Side-chain preferences of a minibinder against a MaoC-like dehydratase domain

The target is a Rhodospirillales protein containing an N-terminal MaoC-like dehydratase domain. Its site combines an exposed strand edge, a neighboring helical surface and flanking loops.

Target sequence: MHLFDTIPVGAAFGAQELHLSDALLARWTSLYPDDAPEDGRMPAGMIAVASMRAYSDLVTPRPPGNVHGSQHYEMLRRPALGERLTTTIACAGKELKRDRRWVHFDTETLGEDGTPCFRGRMTVLWAA

Starting minibinder, 64 residues: MKLRELIVKVKKEDNSVTFTFEGELDDDDASEVIQIMAYMFSNLKKDTETGTFKDYKIKYEKVD

Predicted starting complex, target first:
């Protein structure tokens, strides 16, 4: 269980692959037709798929009741359709303010060639 | 099912964006956060304004 006091700072929790397969893109377009692929590039909203799946699958187990405060994203290169992306996530810092436990996570998503595609930071109010 | 309301404040730059959430957006199910982000990014495609916070009111259903 990743509690506020025990969350390691700096070290990556692991890495997760996201393949921008035809099947995944078809499902995304079916669910979000206004965010369909353009110019052979990843739909804008799938940045959150990469980041949130990494958080959900790698920063586990978590106490129930965590609440998202903010999400920040920087796009460096839009991935191509069919590309295999690799996302890492690490705790960038922890703050205790007025008895509220704030945890900051950094993500970095690399393309198949190892170059960065996008980076993110999540700020989460940690329940325990 | 509960109907929930979320205010999302947006600060948009040339190649980055920050979303700040007012309301309870928990992470019990990553699909809810992903859904909200898909909605937000779709709206950002239509919005050319930069450097200014912009409030979005979102209603969504959380399955208990």
């Amino acid at each position: 269980m990743h509690l506020f006091d025990t969350i390691p700072v700096g070290a990556a929790f692991g890495a997760q692959e996201l393949h921008l397969s035809d099947a995944l893109l078809a499902r995304w377009t079916s669910l979000y037709p206004d965010d369909a692929p353009e110019d052979g590039r990843m739909p804008a909203g799938m940045i959150a798929v990469a980041s949130m799946r990494a958080y959900s699958d790698l920063v586990t187990p978590r106490p129930p009741g965590n609440v998202h405060g903010s999400q920040h994203y920087e796009m460096l290169r839009r991935p191509a359709l069919g590309e295999r992306l690799t996302t890492t996530i690490a705790c960038a810092g922890k703050e205790l303010k007025r008895d509220r436990r704030w945890v900051h996570f950094d993500t970095e998503t690399l393309g198949e060639d190892g170059t960065p595609c996008f980076r993110g930071r999540m700020t989460v109010l940690w329940a325990a | 099912m509960k109907l929930r309301e979320l205010i999302v404040k947006v600060k948009k730059e040339d190649n980055s964006v920050t979303f700040t959430f007012e309301g309870e957006l928990d992470d019990d199910d990553a699909s809810e956060v992903i859904q909200i982000m898909a909605y937000m990014f779709s709206n950002l495609k239509k919005d050319t304004e930069t450097g200014t916070f912009k409030d979005y009111k979102i209603k969504y259903e959380k399955v208990d």

The binder's second strand pairs with the target strand spanning Val67 to Met75, while its helix lies against target Trp28, Tyr32 and the helix bearing Met52. Each variant is made from, and compared with, the best design so far, called the incumbent. All structures and binding effects are computed; none was measured experimentally.

1. V17I with K45L is predicted to be tolerated, without displacing the incumbent. Binder Ile17 keeps the backbone hydrogen bond to target Tyr73, whereas Leu45 gives up lysine's salt bridges with target Asp35 and Glu38. Those charge pairs appear dispensable in this combination.

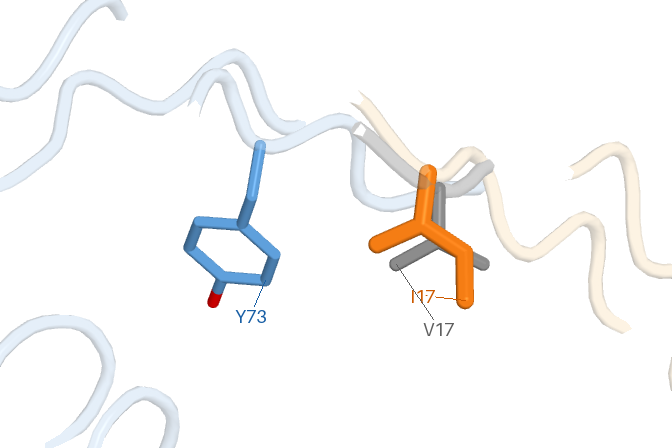
V17I beside target Tyr73, with the old side chain gray, the new one orange and the target blue. Dashes in these pictures mark polar contacts in a single prediction; only those that persist from model to model count as bonds in the text.

2. N15M with F21T underperforms in silico. Binder Met15 adds contact with target Leu76, while Thr21 replaces phenylalanine's packing along target His68 to Gln71 with hydrogen bonds to the backbone. Losing the ring is a plausible cause, though neither mutation is isolated.

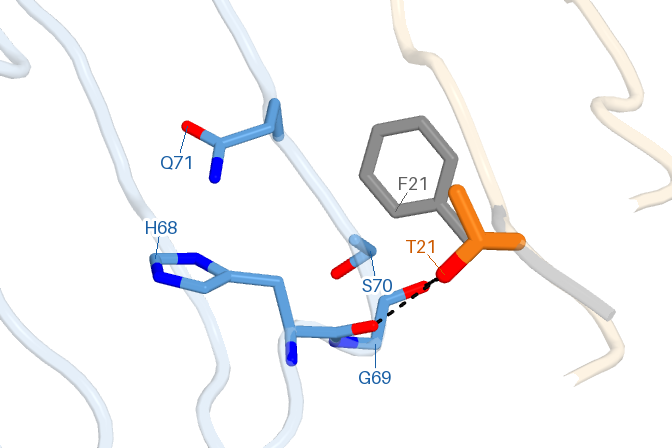
F21T beside target His68, Gly69, Ser70 and Gln71.

3. A30L is computed to be neutral and is not retained. In the binder helix, alanine touches only target Met52, while leucine also reaches Arg53 and Ser56. Binder Ile34 loses its own contact with Met52, so gains and losses may cancel.

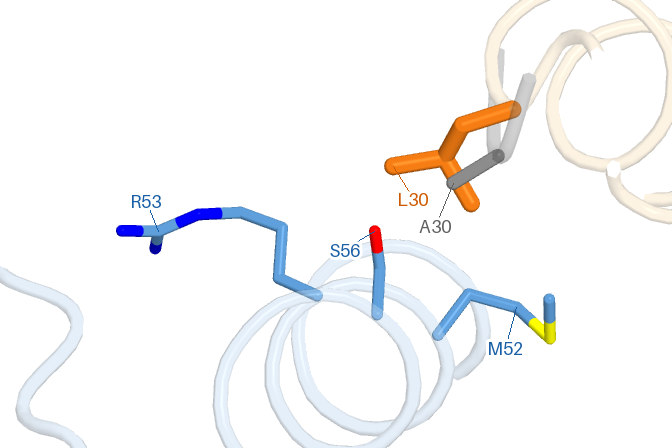
A30L with target Met52, Arg53 and Ser56.

4. Combining S16Y and F41I is predicted to destabilize the complex. On the binder strand, Tyr16 extends serine's contact with target Glu74 to His72. On the helix, Ile41 still meets target Ala44 and Gly45 but loses Tyr73, perhaps because it lacks phenylalanine's reach.

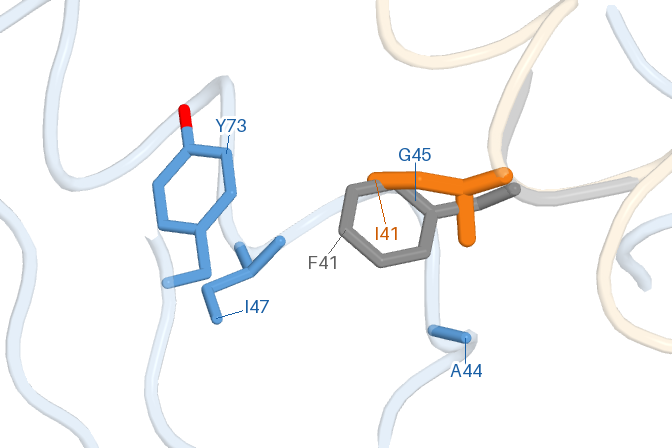
F41I with target Ala44, Gly45, Ile47 and Tyr73.

5. V17N with D28L is computed to be unfavorable. Binder Asn17 loses the backbone hydrogen bond to target Tyr73, and loop residue Leu28 loses a marginal contact with target Gly65. Asparagine suits strands less well than valine or isoleucine, which may loosen the pairing, although D28L could also contribute.

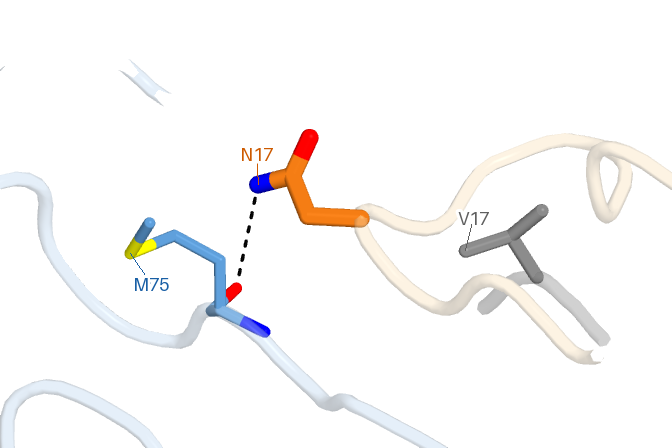
V17N near target Met75, with the old binder superimposed on the new pose.

6. E24F with D27G performs like the incumbent in silico and is not kept. In the binder loop, Phe24 rests on target Val67, which glutamate only grazes. Gly27 keeps the backbone bond to target Asn66 but loses Tyr55, Arg62 and His68. Binder Asp28 takes over the Arg62 salt bridge, possibly compensating.

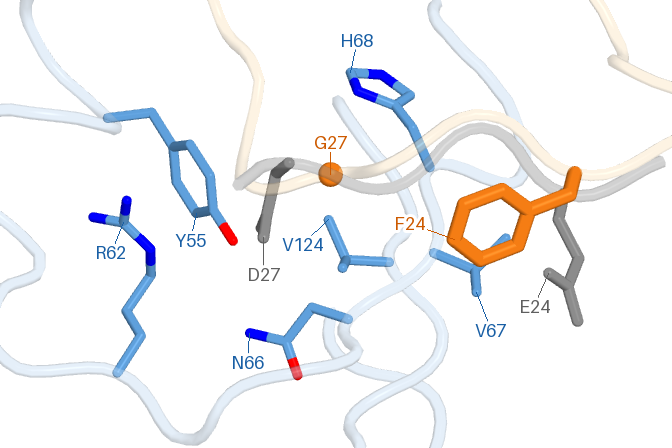
D27G and E24F with target Tyr55, Arg62, Asn66, Val67 and His68.

7. F19Y with K45R is predicted to be damaging. Binder Tyr19 keeps its backbone bond to target Gln71 but loses contact with Tyr73. Binder Arg45 preserves the salt bridges and adds a hydrogen bond to the backbone of target Asp34, so an extra polar contact does not ensure improvement.

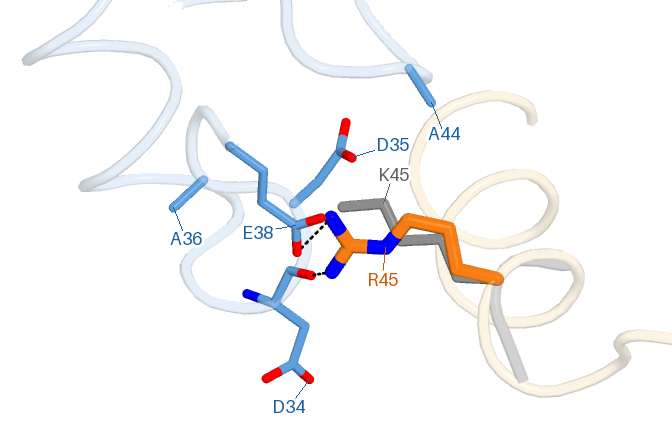
K45R with target Asp34, Asp35 and Glu38.

8. F21R with D27N is predicted to destabilize the complex severely. Binder Arg21 hydrogen-bonds to target His68 but forfeits both the ring's packing and the backbone bond to Gly69. Uncharged binder Asn27 keeps target Tyr55 and Asn66 but loses Arg62. Disrupted strand pairing may matter, though the effects cannot be separated.

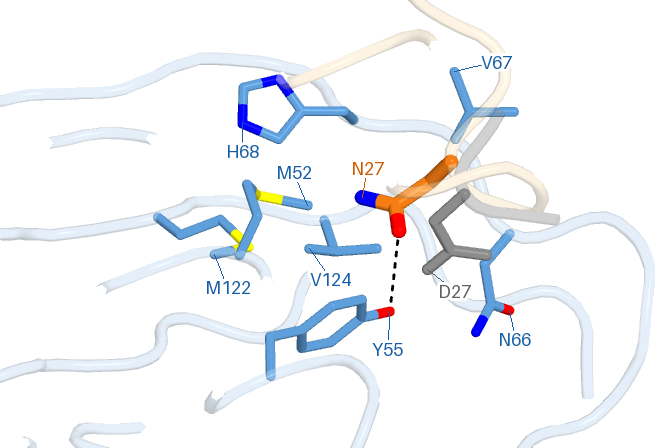
D27N with target Tyr55, Asn66, Val67 and His68.

9. F19Y alone is predicted to be tolerated, leaving the incumbent in place. Contact with target Tyr73 again disappears, while the backbone bond persists and binder Met37 gains contact with target Gln71. This implicates K45R in variant 7, at least alongside Tyr19, although its contacts do not explain why.

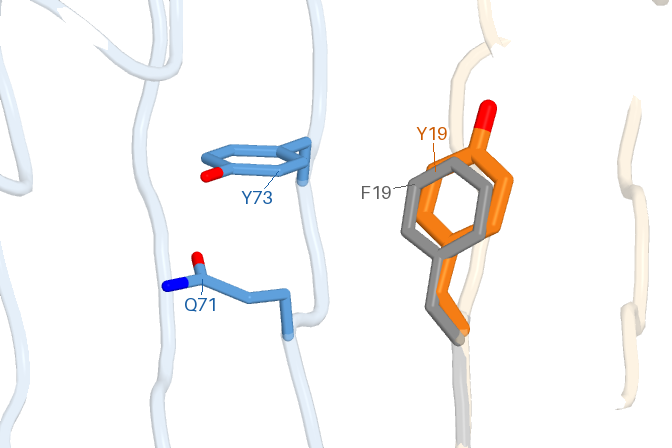
F19Y beside target Gln71 and Tyr73.

10. F19N is computed to be strongly unfavorable. Binder Asn19 adds a hydrogen bond to target Gln71 but loses Tyr73, and binder Asp27 disengages from target Arg62. Since tyrosine loses Tyr73 without penalty, aromatic bulk or strand preference probably matters more than that particular contact.

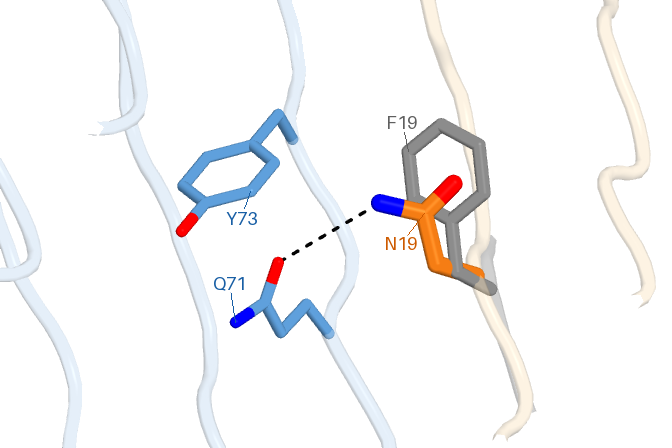
F19N beside target Gln71 and Tyr73.

11. L25H greatly underperforms in silico. Binder His25 still lies against target His68 and hydrogen-bonds to its backbone, but leucine's main-chain pairing with that residue disappears. The polar ring may disturb the loop geometry that extends the strand pairing.

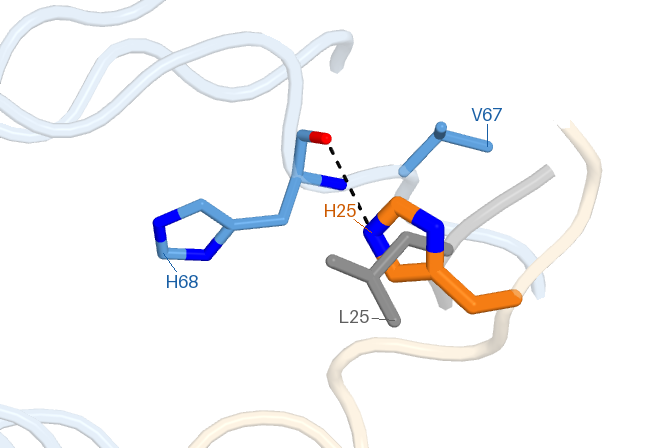
L25H with target Val67 and His68.

12. T50E is predicted to be advantageous and becomes the incumbent. Neither residue at this position in the binder's third strand contacts the target consistently. Elsewhere, binder Asp28, Ile34 and Met37 gain contacts with target Pro64, Arg53 and Gln71, respectively, while other packing is lost. The benefit seems indirect, and its cause is unclear.

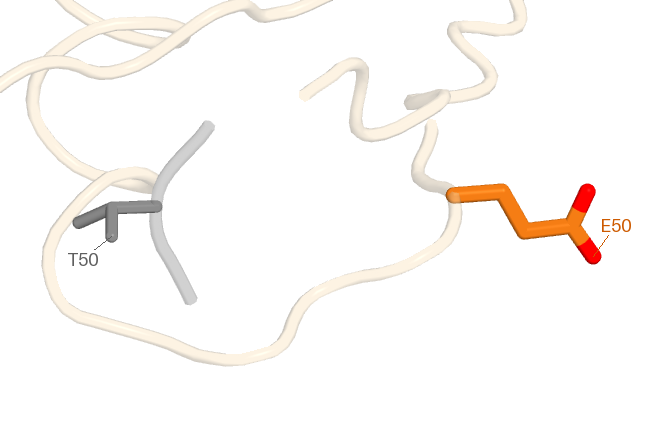
T50E, with the old binder superimposed on the new pose and no target residue close enough to show.

13. V33I with I36F outperforms the T50E incumbent in silico, and both mutations are carried forward. Binder Ile33 retains valine's contact with target Met52, which binder Met37 now also reaches. Position 36 makes no lasting target contact before or after. Together, the larger hydrophobic residues may seat the helix better.

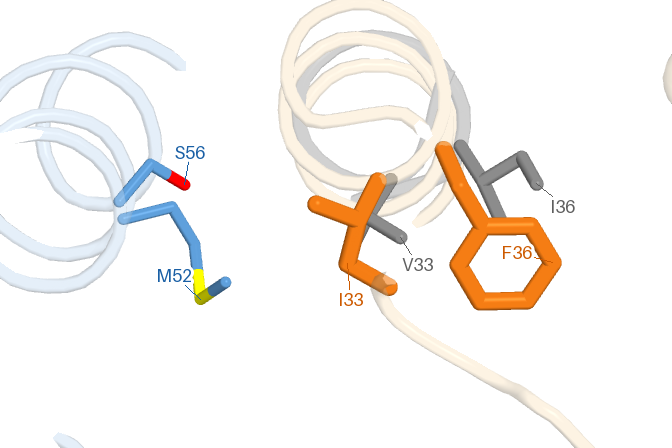
V33I and I36F with target Met52 and Ser56.

14. G23M is predicted to be highly damaging. This binder loop position merely shifts from grazing target Val67 to grazing His68, yet binder Asp28 and Met37 lose target Pro64 and Met52, respectively. Glycine may permit a backbone conformation that methionine cannot readily adopt.

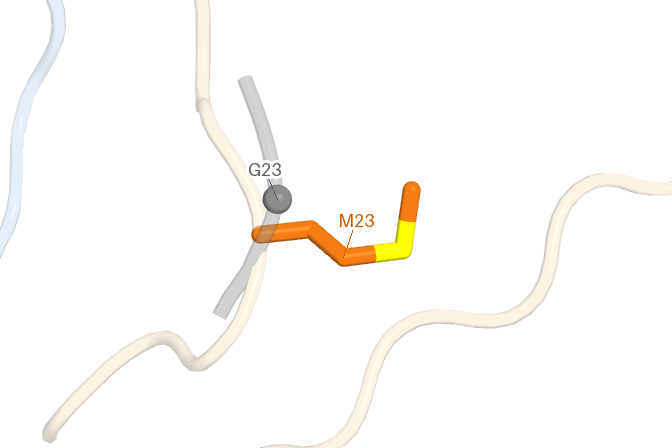
G23M, with no target residue close enough to show.

15. T20I with S42A is computed to be unfavorable. Binder Ile20, like threonine, only brushes target Gly69 and Ser70, while Ala42 in the helix loses serine's contact with target Tyr32. Binder Asp27 also releases target Arg62. Either mutation could be responsible.

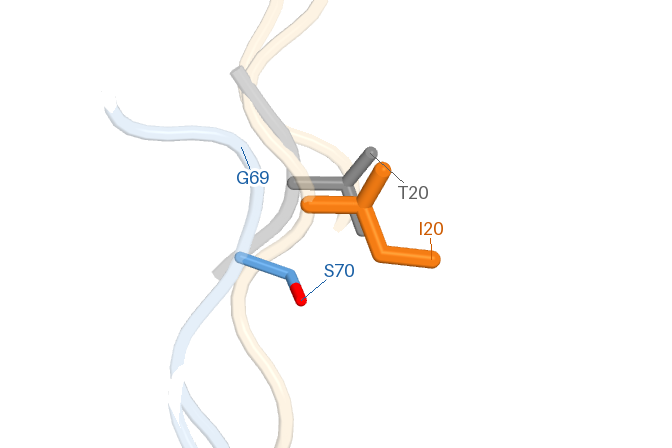
T20I beside target Gly69 and Ser70.

16. Together, F19L and D27H are predicted to destabilize the complex greatly. Both binder positions keep their main-chain pairing, but His27 lacks aspartate's polar bonds to target Tyr55, Arg62 and His68. Since glycine is tolerated there in variant 6, the cost may lie in histidine's bulk, the missing ring at position 19, or both.

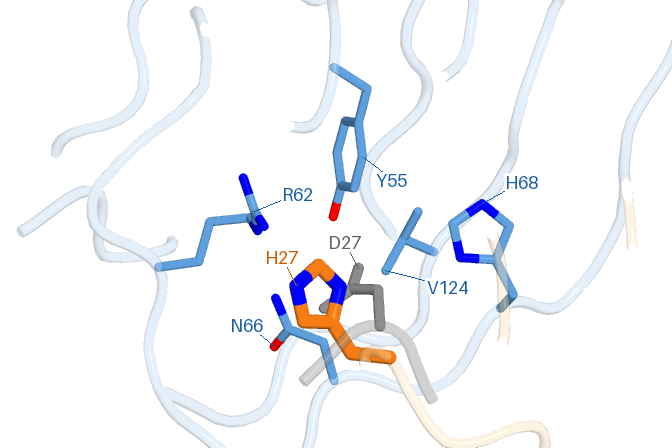
D27H with target Tyr55, Arg62, Asn66 and His68.

17. E24W underperforms in silico. Binder Trp24 turns a glancing contact with target Val67 into packing, but the binder shifts and its Asp28 loses target Pro64 and Gly65. Phenylalanine is tolerated here alongside D27G, so the larger indole may be harder to accommodate.

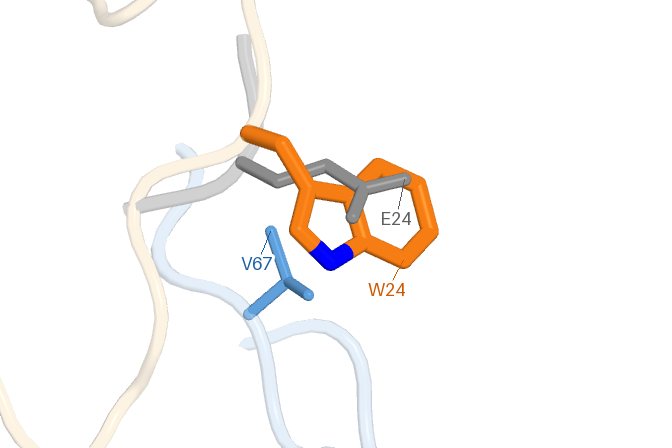
E24W beside target Val67.

The best design carries V33I, I36F and T50E, and far outperforms the starting minibinder in silico, with a confidently predicted interface.

Final sequence: MKLRELIVKVKKEDNSVTFTFEGELDDDDASEIIQFMAYMFSNLKKDTEEGTFKDYKIKYEKVD

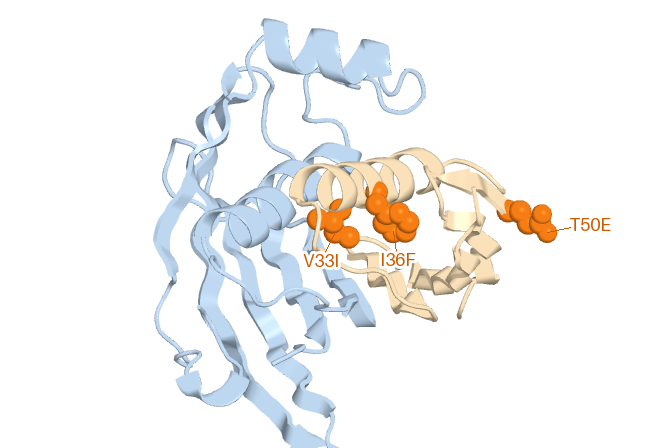
The final complex, with the target pale blue, the binder pale orange and the side chains of V33I, I36F and T50E as orange spheres.

The predictions favor a binder that pairs its backbone with the target's strand edge through positions 15, 17, 19 and 21, continuing through loop positions 25 and 27. They favor an aromatic residue at 19, glycine at 23 and leucine at 25. Paired mutations suggest, less firmly, valine or isoleucine at 17, phenylalanine at 21, and an aspartate at 27 or 28 near target Arg62.

On the binder helix, the favored model places hydrophobic Ile33, Ile34 and Met37 around target Met52, Ala38 and Ser42 against target Tyr32, and Phe41 between the target's helix and Tyr73. Binder Phe36 and Glu50 belong to this design despite lacking direct contacts. The predictions disfavor asparagine at 19, methionine at 23, tryptophan at 24, histidine at 25 and probably arginine at 45, even where these side chains add a contact of their own.